The target was the putative N-acetyltransferase YycN from Brevibacillus.

Target sequence: MEIKMASKEDMTFLYEKTPQALQEGTLGYINVDFESIEEPIHKLLEKGAWYLVGKQNEQIVGWVLAGSITEQFTNKELGYIFELYVMPEWRGKGYAKPLMEGAIQRLKEQGYAEIRLNVYVANRAKALYEKLGFQERNVIMSLK

Starting nanobody (VHH) binder, numbered sequentially along the chain like the target: EVQLVESGGGLVQAGGSLRLSCVASGITISGNLLAWYRQPPGNERDWVATIIPDITRYADSVKGRFTVSRDNAKNTLYLQMNSLEPEDTATYYCWDNEDRIWGQGTLVTVSS

The predicted pose of the binder on its target:
């Protein structure tokens, strides 16, 4: 699998798939409770978010949407991974790890000392993130 | 050298129409993800519309009233605004995702 920054031709495909990817994805930065799930992506792109794409035989296998956030209290810029998506036909084949590794490397090259993500507790991908070195920072708890 | 220049803003009465243009120079915008944003007075910049090849998307507040289009031969992005309302009053900006550049903005004022 070849991993590289999205070309403008790739952007057409990624943008078409964004609604499906948000509905199927479980990273928690983008809250699916909003009426329009597309607007958060546009705000991220406006602020400089980028796609890292994995390809096999000219076909997109999956991608990471990454960039930065400004931490509200400290005003520090932090690296952030907003979306990880693997196309359904490529799932369960280990492609998520090299995509995440590629995104982490690029964020480190951009000078971010800390990289964050938000994952739902029950998401099986949490184990992958822990193996990559992510540690729990905050837990959101609910009472019904 | 690379720039986007918006034009076509002005004062219009509610219910009226305007067509905004965004002319690119120093780059070719064909195939790029292009967007319109607007900044109402005293507020943050809001997404309005996006166009890439074969796909257009709109914020809910403008669906059915605004149409984004492009003319690749003229290297120009357009926003047709119909049925304008006072809440559409804003400075409108175009944005090119691939080149990460903004235009300087054009003011639209909608009076009642």
């Amino acid at each position: 699998m070849e991993i590289k920054m999205a070309s403008k031709e790739d952007m057409t495909f990624l943008y078409e798939k964004t609604p499906q990817a948000l509905q199927e994805g479980t990273l928690g930065y983008i809250n699916v409770d909003f009426e329009s799930i597309e607007e958060p992506i546009h705000k991220l792109l406006e602020k400089g978010a980028w796609y890292l794409v994995g390809k096999q035989n000219e076909q997109i296998v999956g991608w990471v949407l990454a960039g930065s956030i400004t931490e509200q209290f400290t005003n520090k810029e932090l690296g952030y991974i907003f979306e990880l998506y693997v196309m359904p036909e490529w799932r369960g084949k280990g492609y998520a790890k090299p995509l995440m590794e590629g995104a982490i490397q690029r964020l480190k090259e951009q000078g971010y000392a800390e990289i964050r993500l938000n994952v739902y507790v029950a998401n099986r991908a949490k184990a992958l993130y822990e193996k990559l070195g992510f540690q729990e920072r905050n837990v959101i708890m609910s009472l019904k | 050298e690379v720039q986007l220049v918006e034009s076509g803003g002005g004062l219009v009465q509610a219910g009226g129409s305007l067509r905004l243009s965004c002319v690119a120079s120093g780059i070719t915008i064909s195939g790029n993800l292009l967007a319109w944003y607007r900044q109402p007075p005293g507020n943050e910049r809001d997404w309005v519309a996006t166009i890439i090849p074969d796909i257009t998307r709109y914020a809910d507040s403008v669906k059915g009233r605004f149409t984004v289009s492009r003319d690749n031969a003229k290297n120009t992005l357009y926003l047709q605004m119909n049925s304008l309302e006072p809440e559409d009053t804003a400075t409108y900006y175009c944005w090119d995702n691939e080149d990460r550049i903004w235009g300087q903005g054009t003011l639209v004022t909608v009076s009642s």

All structures and binding effects described here were computed, and none was measured.

The CDR2 substitution T50Q in the binder was predicted to weaken binding sharply relative to the starting design, which served as the first baseline. The binder's Thr50 had rested against the target's Tyr15 and His42 and formed a hydrogen bond with His42. With Gln50, the complex could not be modelled reliably. Glutamine can also hydrogen bond, but its polar group lies farther from the backbone, so it may have overshot a space suited to threonine.

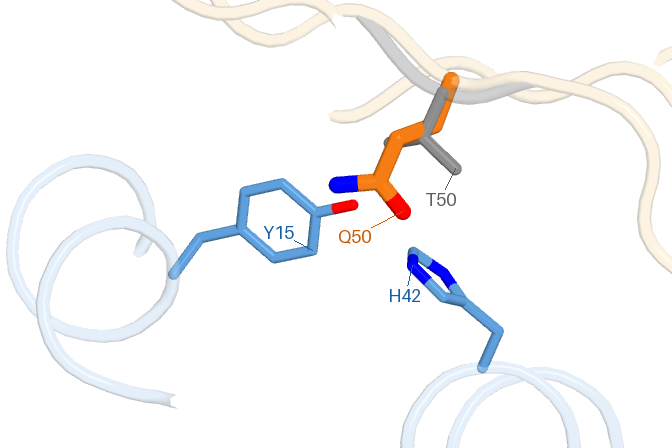
T50Q laid onto the baseline pose beside target Tyr15 and His42, with the old side chain in gray, the new one in orange and the target's residues in blue. Throughout, dashed lines are the polar contacts of just the one model drawn; only those that persist from model to model count as bonds in the text.

The L33P change in CDR1 hurt predicted binding badly. The binder's Leu33 had lain against the aromatic ring of target Tyr15, and the proline variant found no dependable placement on the target. Proline has a shorter reach than leucine and also restricts the backbone, so either a lost hydrophobic contact or a distorted loop could have been responsible.

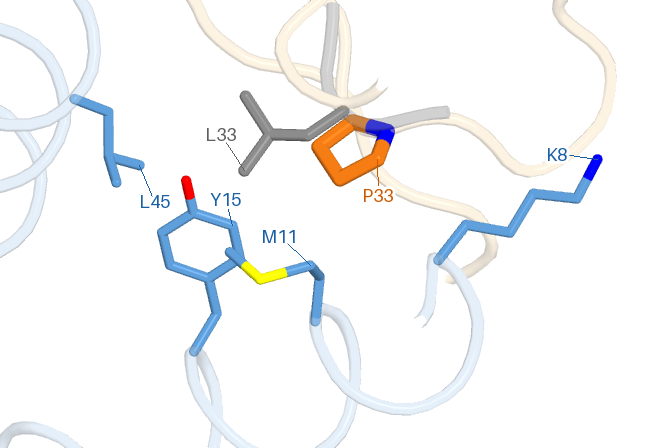
L33P with target Lys8, Met11, Tyr15 and Leu45.

When the binder took on T50E, its modelled engagement with the target was severely impaired. No convincing complex emerged to replace the contacts of Thr50 with target Tyr15 and His42. Glutamate is about as long as glutamine and adds a charge that is costly to bury. Since the neutral and charged replacements both fared poorly, length or shape seemed the likelier shared problem.

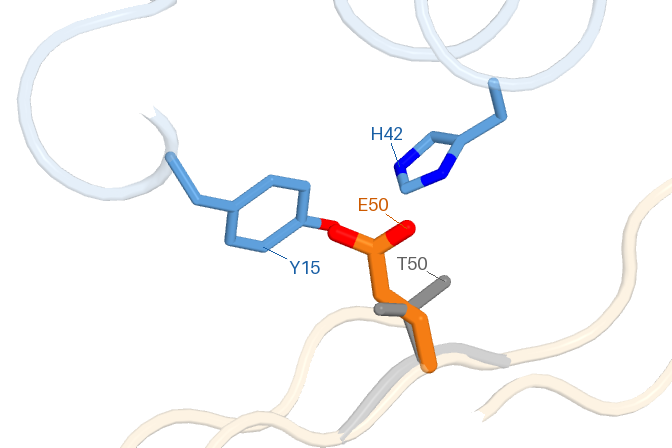
T50E laid onto the baseline pose beside target Tyr15 and His42.

L33V, in the binder's CDR1, greatly weakened predicted binding and left the position of the nanobody uncertain. Valine keeps the hydrophobic character of leucine without constraining the backbone as proline does, but it is shorter and branches closer to the main chain. This suggested that hydrophobicity alone was insufficient, and that the side chain needed leucine's reach to meet target Tyr15.

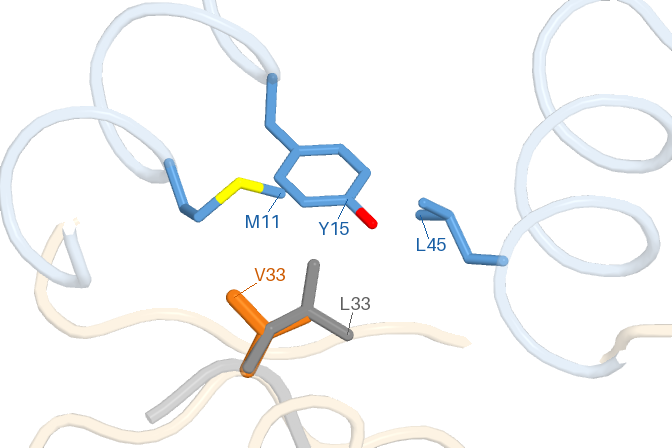
L33V with target Met11, Tyr15 and Leu45.

The R57N change in CDR2 was computed to hurt binding heavily. The binder's Arg57 had stretched along the target's Tyr15, Pro19 and Glu38, making a hydrogen bond to the backbone of Tyr15 and a salt bridge with Glu38. The asparagine variant gave no trustworthy complex. Being short and neutral, asparagine could not form the salt bridge and probably could not span the same surface.

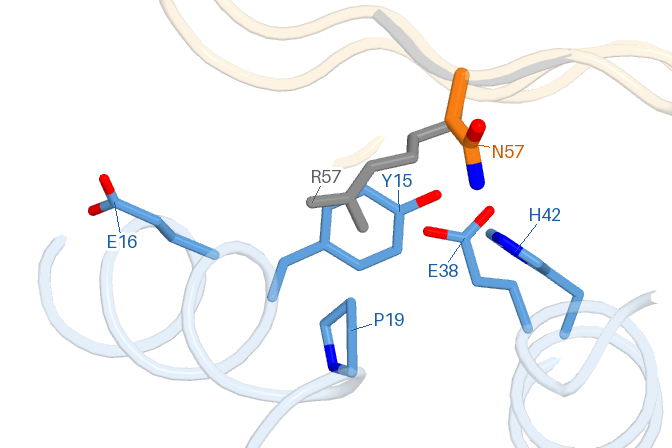
R57N laid onto the baseline pose beside target Tyr15, Glu16, Pro19, Glu38 and His42.

With I55T in CDR2, the binder's expected engagement with the target was strongly impaired. Its Ile55 had sat against target Tyr15 and Glu16, whereas with Thr55 the binding arrangement remained unresolved. Threonine is branched like isoleucine but is smaller and carries a hydroxyl. It presumably offered too little nonpolar surface to cover the tyrosine ring and the carbon portion of the glutamate side chain.

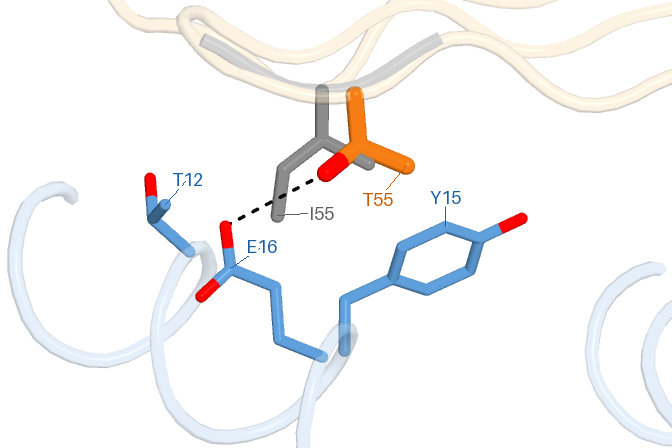
I55T with target Thr12, Tyr15 and Glu16.

The CDR3 substitution N97Y in the binder was predicted to strengthen binding. Asn97 had only grazed the target's Met11 and Leu45, while Tyr97 settled against both. These two target side chains are hydrophobic, and a broad aromatic ring probably covered them better than a small polar amide could. This variant became the baseline, and the next substitutions were made on top of it.

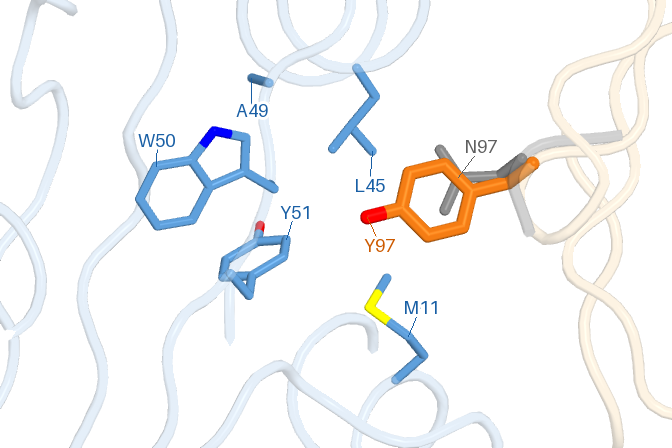
N97Y with target Met11, Leu45, Ala49, Trp50 and Tyr51.

The R57Y change hurt computed binding severely. In the new baseline, the binder's Arg57 formed hydrogen bonds to the target backbone at both Tyr15 and Glu16, while still lying along Tyr15 and Pro19 and pairing with Glu38. No reliable complex was obtained with tyrosine. Its rigid, neutral ring supplies bulk, but apparently could not stand in for a flexible chain ending in a positively charged hydrogen bond donor.

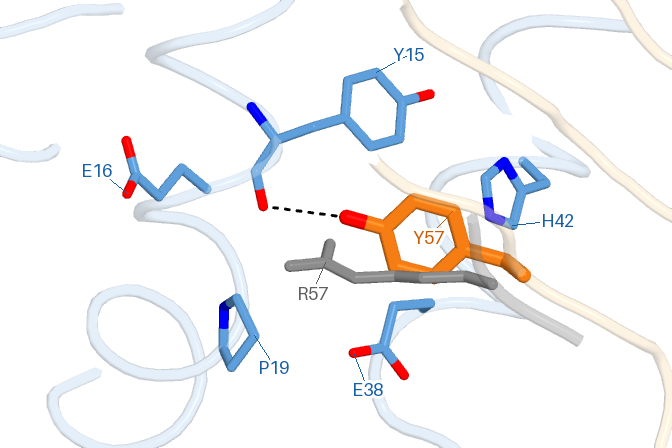
R57Y with target Tyr15, Glu16, Pro19, Glu38 and His42.

When the binder took on R57N again, this time alongside Tyr97, its predicted engagement was greatly impaired. As before, the variant had no well-defined placement. The added hydrophobic contact in CDR3 evidently did not make up for giving up the bonds from Arg57 to the target's backbone and Glu38.

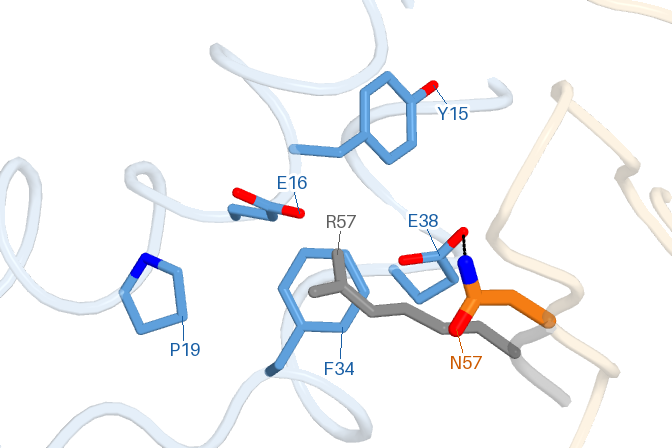
R57N in the Tyr97 background, with target Tyr15, Glu16, Pro19, Phe34 and Glu38.

R100L, in the binder's CDR3, was predicted to weaken binding by a wide margin. In the baseline, Arg100 made a hydrogen bond to the backbone of target Ala49, which lies in a loop. The leucine variant could not be positioned with confidence. A purely hydrocarbon side chain has nothing to donate to an exposed backbone carbonyl, which may explain the loss.

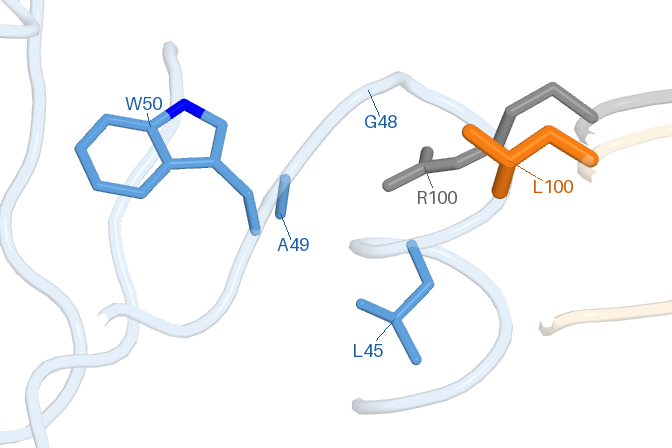
R100L with target Leu45, Gly48, Ala49 and Trp50.

The L33G change did major harm to modelled binding. Glycine removed the binder side chain that had met target Tyr15, and no credible complex resulted. It may also have made CDR1 more flexible. However, the feature common to proline, valine and glycine was that all were smaller than leucine, which again pointed to a need to fill the space beside the tyrosine.

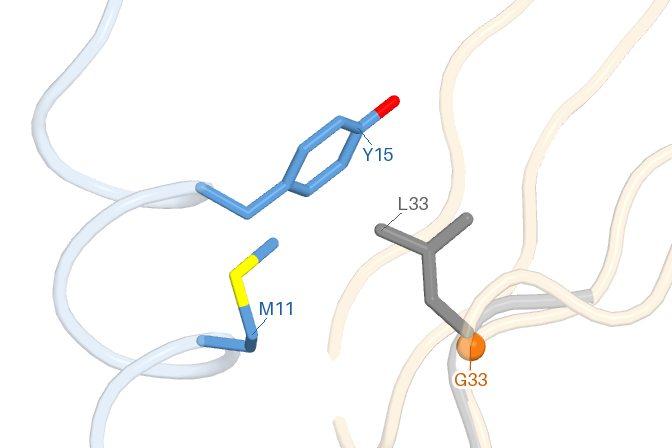
L33G laid onto the baseline pose beside target Met11 and Tyr15.

With G31A in CDR1, the binder's predicted engagement with the target was impaired, though less than with the other unfavorable substitutions so far. Both Gly31 and Ala31 made only marginal contact with target Lys8, so the contacts did not explain the difference. One possibility was that the loop preferred a backbone shape more accessible to glycine.

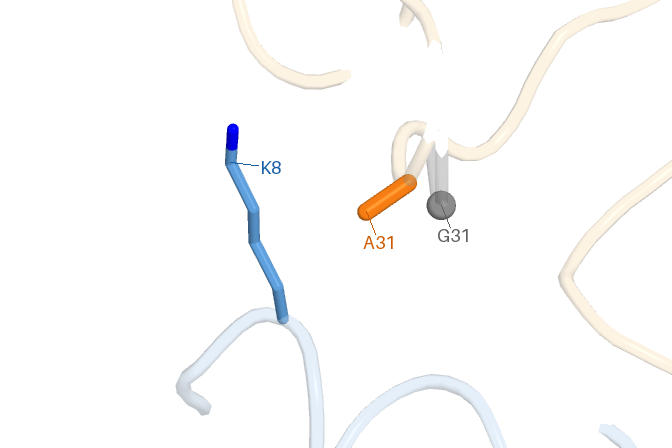
G31A with target Lys8.

The CDR3 substitution R100I in the binder weakened computed binding drastically. Like leucine, isoleucine cannot reproduce the hydrogen bond from Arg100 to the backbone of target Ala49, and the model again failed to settle on a complex. Similar results from two differently shaped hydrophobic residues suggested that arginine's long reach and polar, charged tip were what mattered.

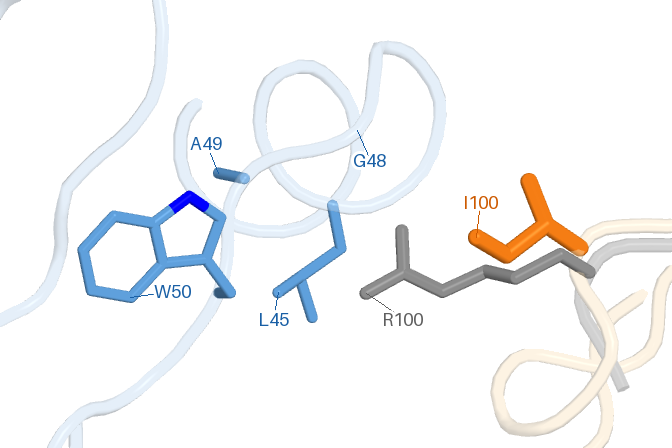
R100I laid onto the baseline pose beside target Leu45, Gly48, Ala49 and Trp50.

The E98K change in CDR3 was predicted to hurt binding greatly. The binder's Glu98 only brushed target Lys8 and Met11 in the baseline, yet the lysine variant yielded no dependable complex. Such light contacts did not account for so large an effect. Reversing the charge may have introduced repulsion from Lys8, since electrostatic forces act without close packing.

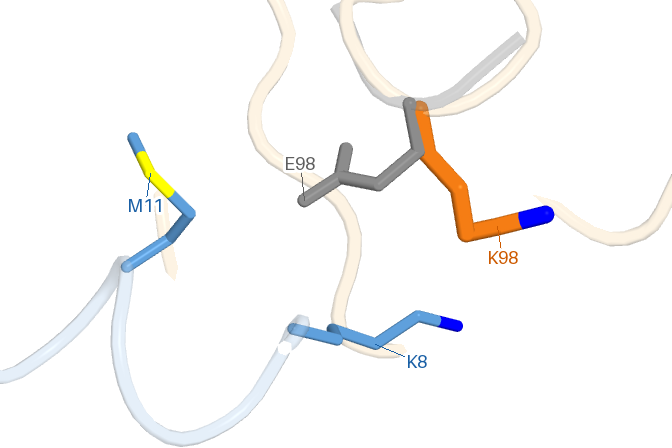
E98K laid onto the baseline pose beside target Lys8 and Met11.

When the binder took on Y97G, its expected engagement with the target was severely impaired. Tyr97 had covered the target's Met11 and Leu45, and with glycine there the binding geometry became uncertain. Stripping away the ring probably left that hydrophobic patch uncovered and may have loosened CDR3. Across glycine, asparagine and tyrosine, the predictions favored the largest side chain.

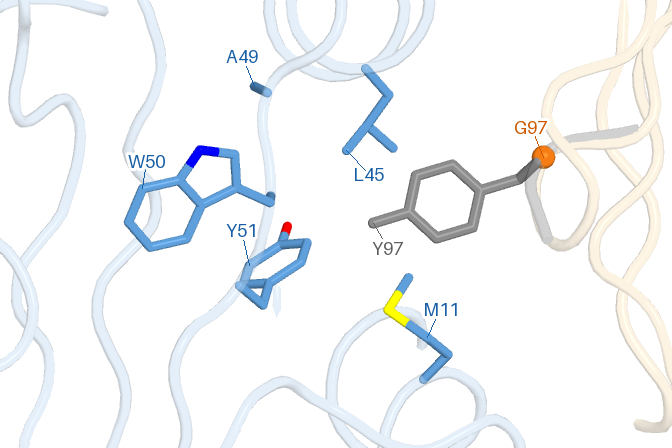
Y97G laid onto the baseline pose beside target Met11, Leu45, Ala49, Trp50 and Tyr51.

P53S, in the binder's CDR2, was predicted to strengthen binding. Pro53 and Ser53 each made only glancing contact with target Thr12, so no direct interaction explained the gain. Releasing proline's backbone constraint may have let the loop seat the neighboring Ile52 and Ile55 more comfortably. The substitution was kept, and this variant became the baseline.

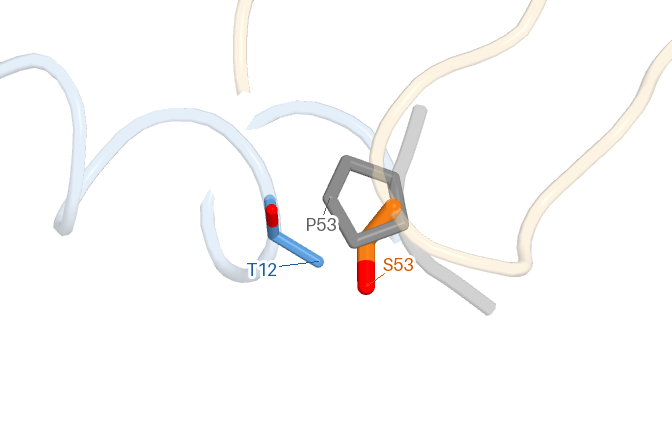
P53S with target Thr12.

The best design overall carried N97Y and P53S. Its predicted binding was much better than that of the starting design, although the modelled interface was only moderately certain.

Final sequence: EVQLVESGGGLVQAGGSLRLSCVASGITISGNLLAWYRQPPGNERDWVATIISDITRYADSVKGRFTVSRDNAKNTLYLQMNSLEPEDTATYYCWDYEDRIWGQGTLVTVSS

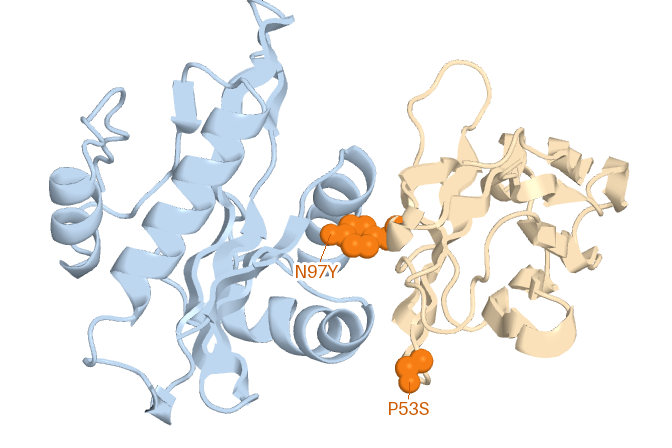
The whole final complex, with the target in pale blue, the binder in pale orange and the side chains that differ from the start as orange spheres.

Taken together, the predictions favored a binder that closely surrounded the target's helical residue Tyr15. Binder Leu33, Thr50, Ile52, Ile55 and Arg57 all met this tyrosine, and every substitution tried among them was strongly unfavorable. Position 33 appeared to need a hydrophobic side chain with leucine's reach, position 55 a nonpolar one such as isoleucine, and position 50 a compact one able to hydrogen bond with target His42. The nearby patch formed by target Met11 and Leu45 favored a large aromatic residue at binder position 97, where tyrosine also made a hydrogen bond to the target's Ala49 backbone in the final model.

Around these hydrophobic contacts, the predictions favored arginine at binder position 57, to reach target Glu38 and the backbone of Tyr15 and Glu16, and at position 100, to reach the backbone of Ala49. They also preferred glutamate to lysine at 98, glycine to alanine at 31 and serine to proline at 53, for less clear reasons. Other binder residues contributed in the final model but were never varied: Ser30 and Asn32 bonded to target Lys8, Glu44 paired with Lys43, and Tyr37, Trp47, Trp95 and Trp102 lined the helical surface from Glu38 to Glu46. The changes to avoid, on these predictions, were smaller side chains at binder positions 33, 55 and 97, longer ones at 50, neutral replacements for Arg57 or Arg100, and a positive charge at 98 near the target's Lys8.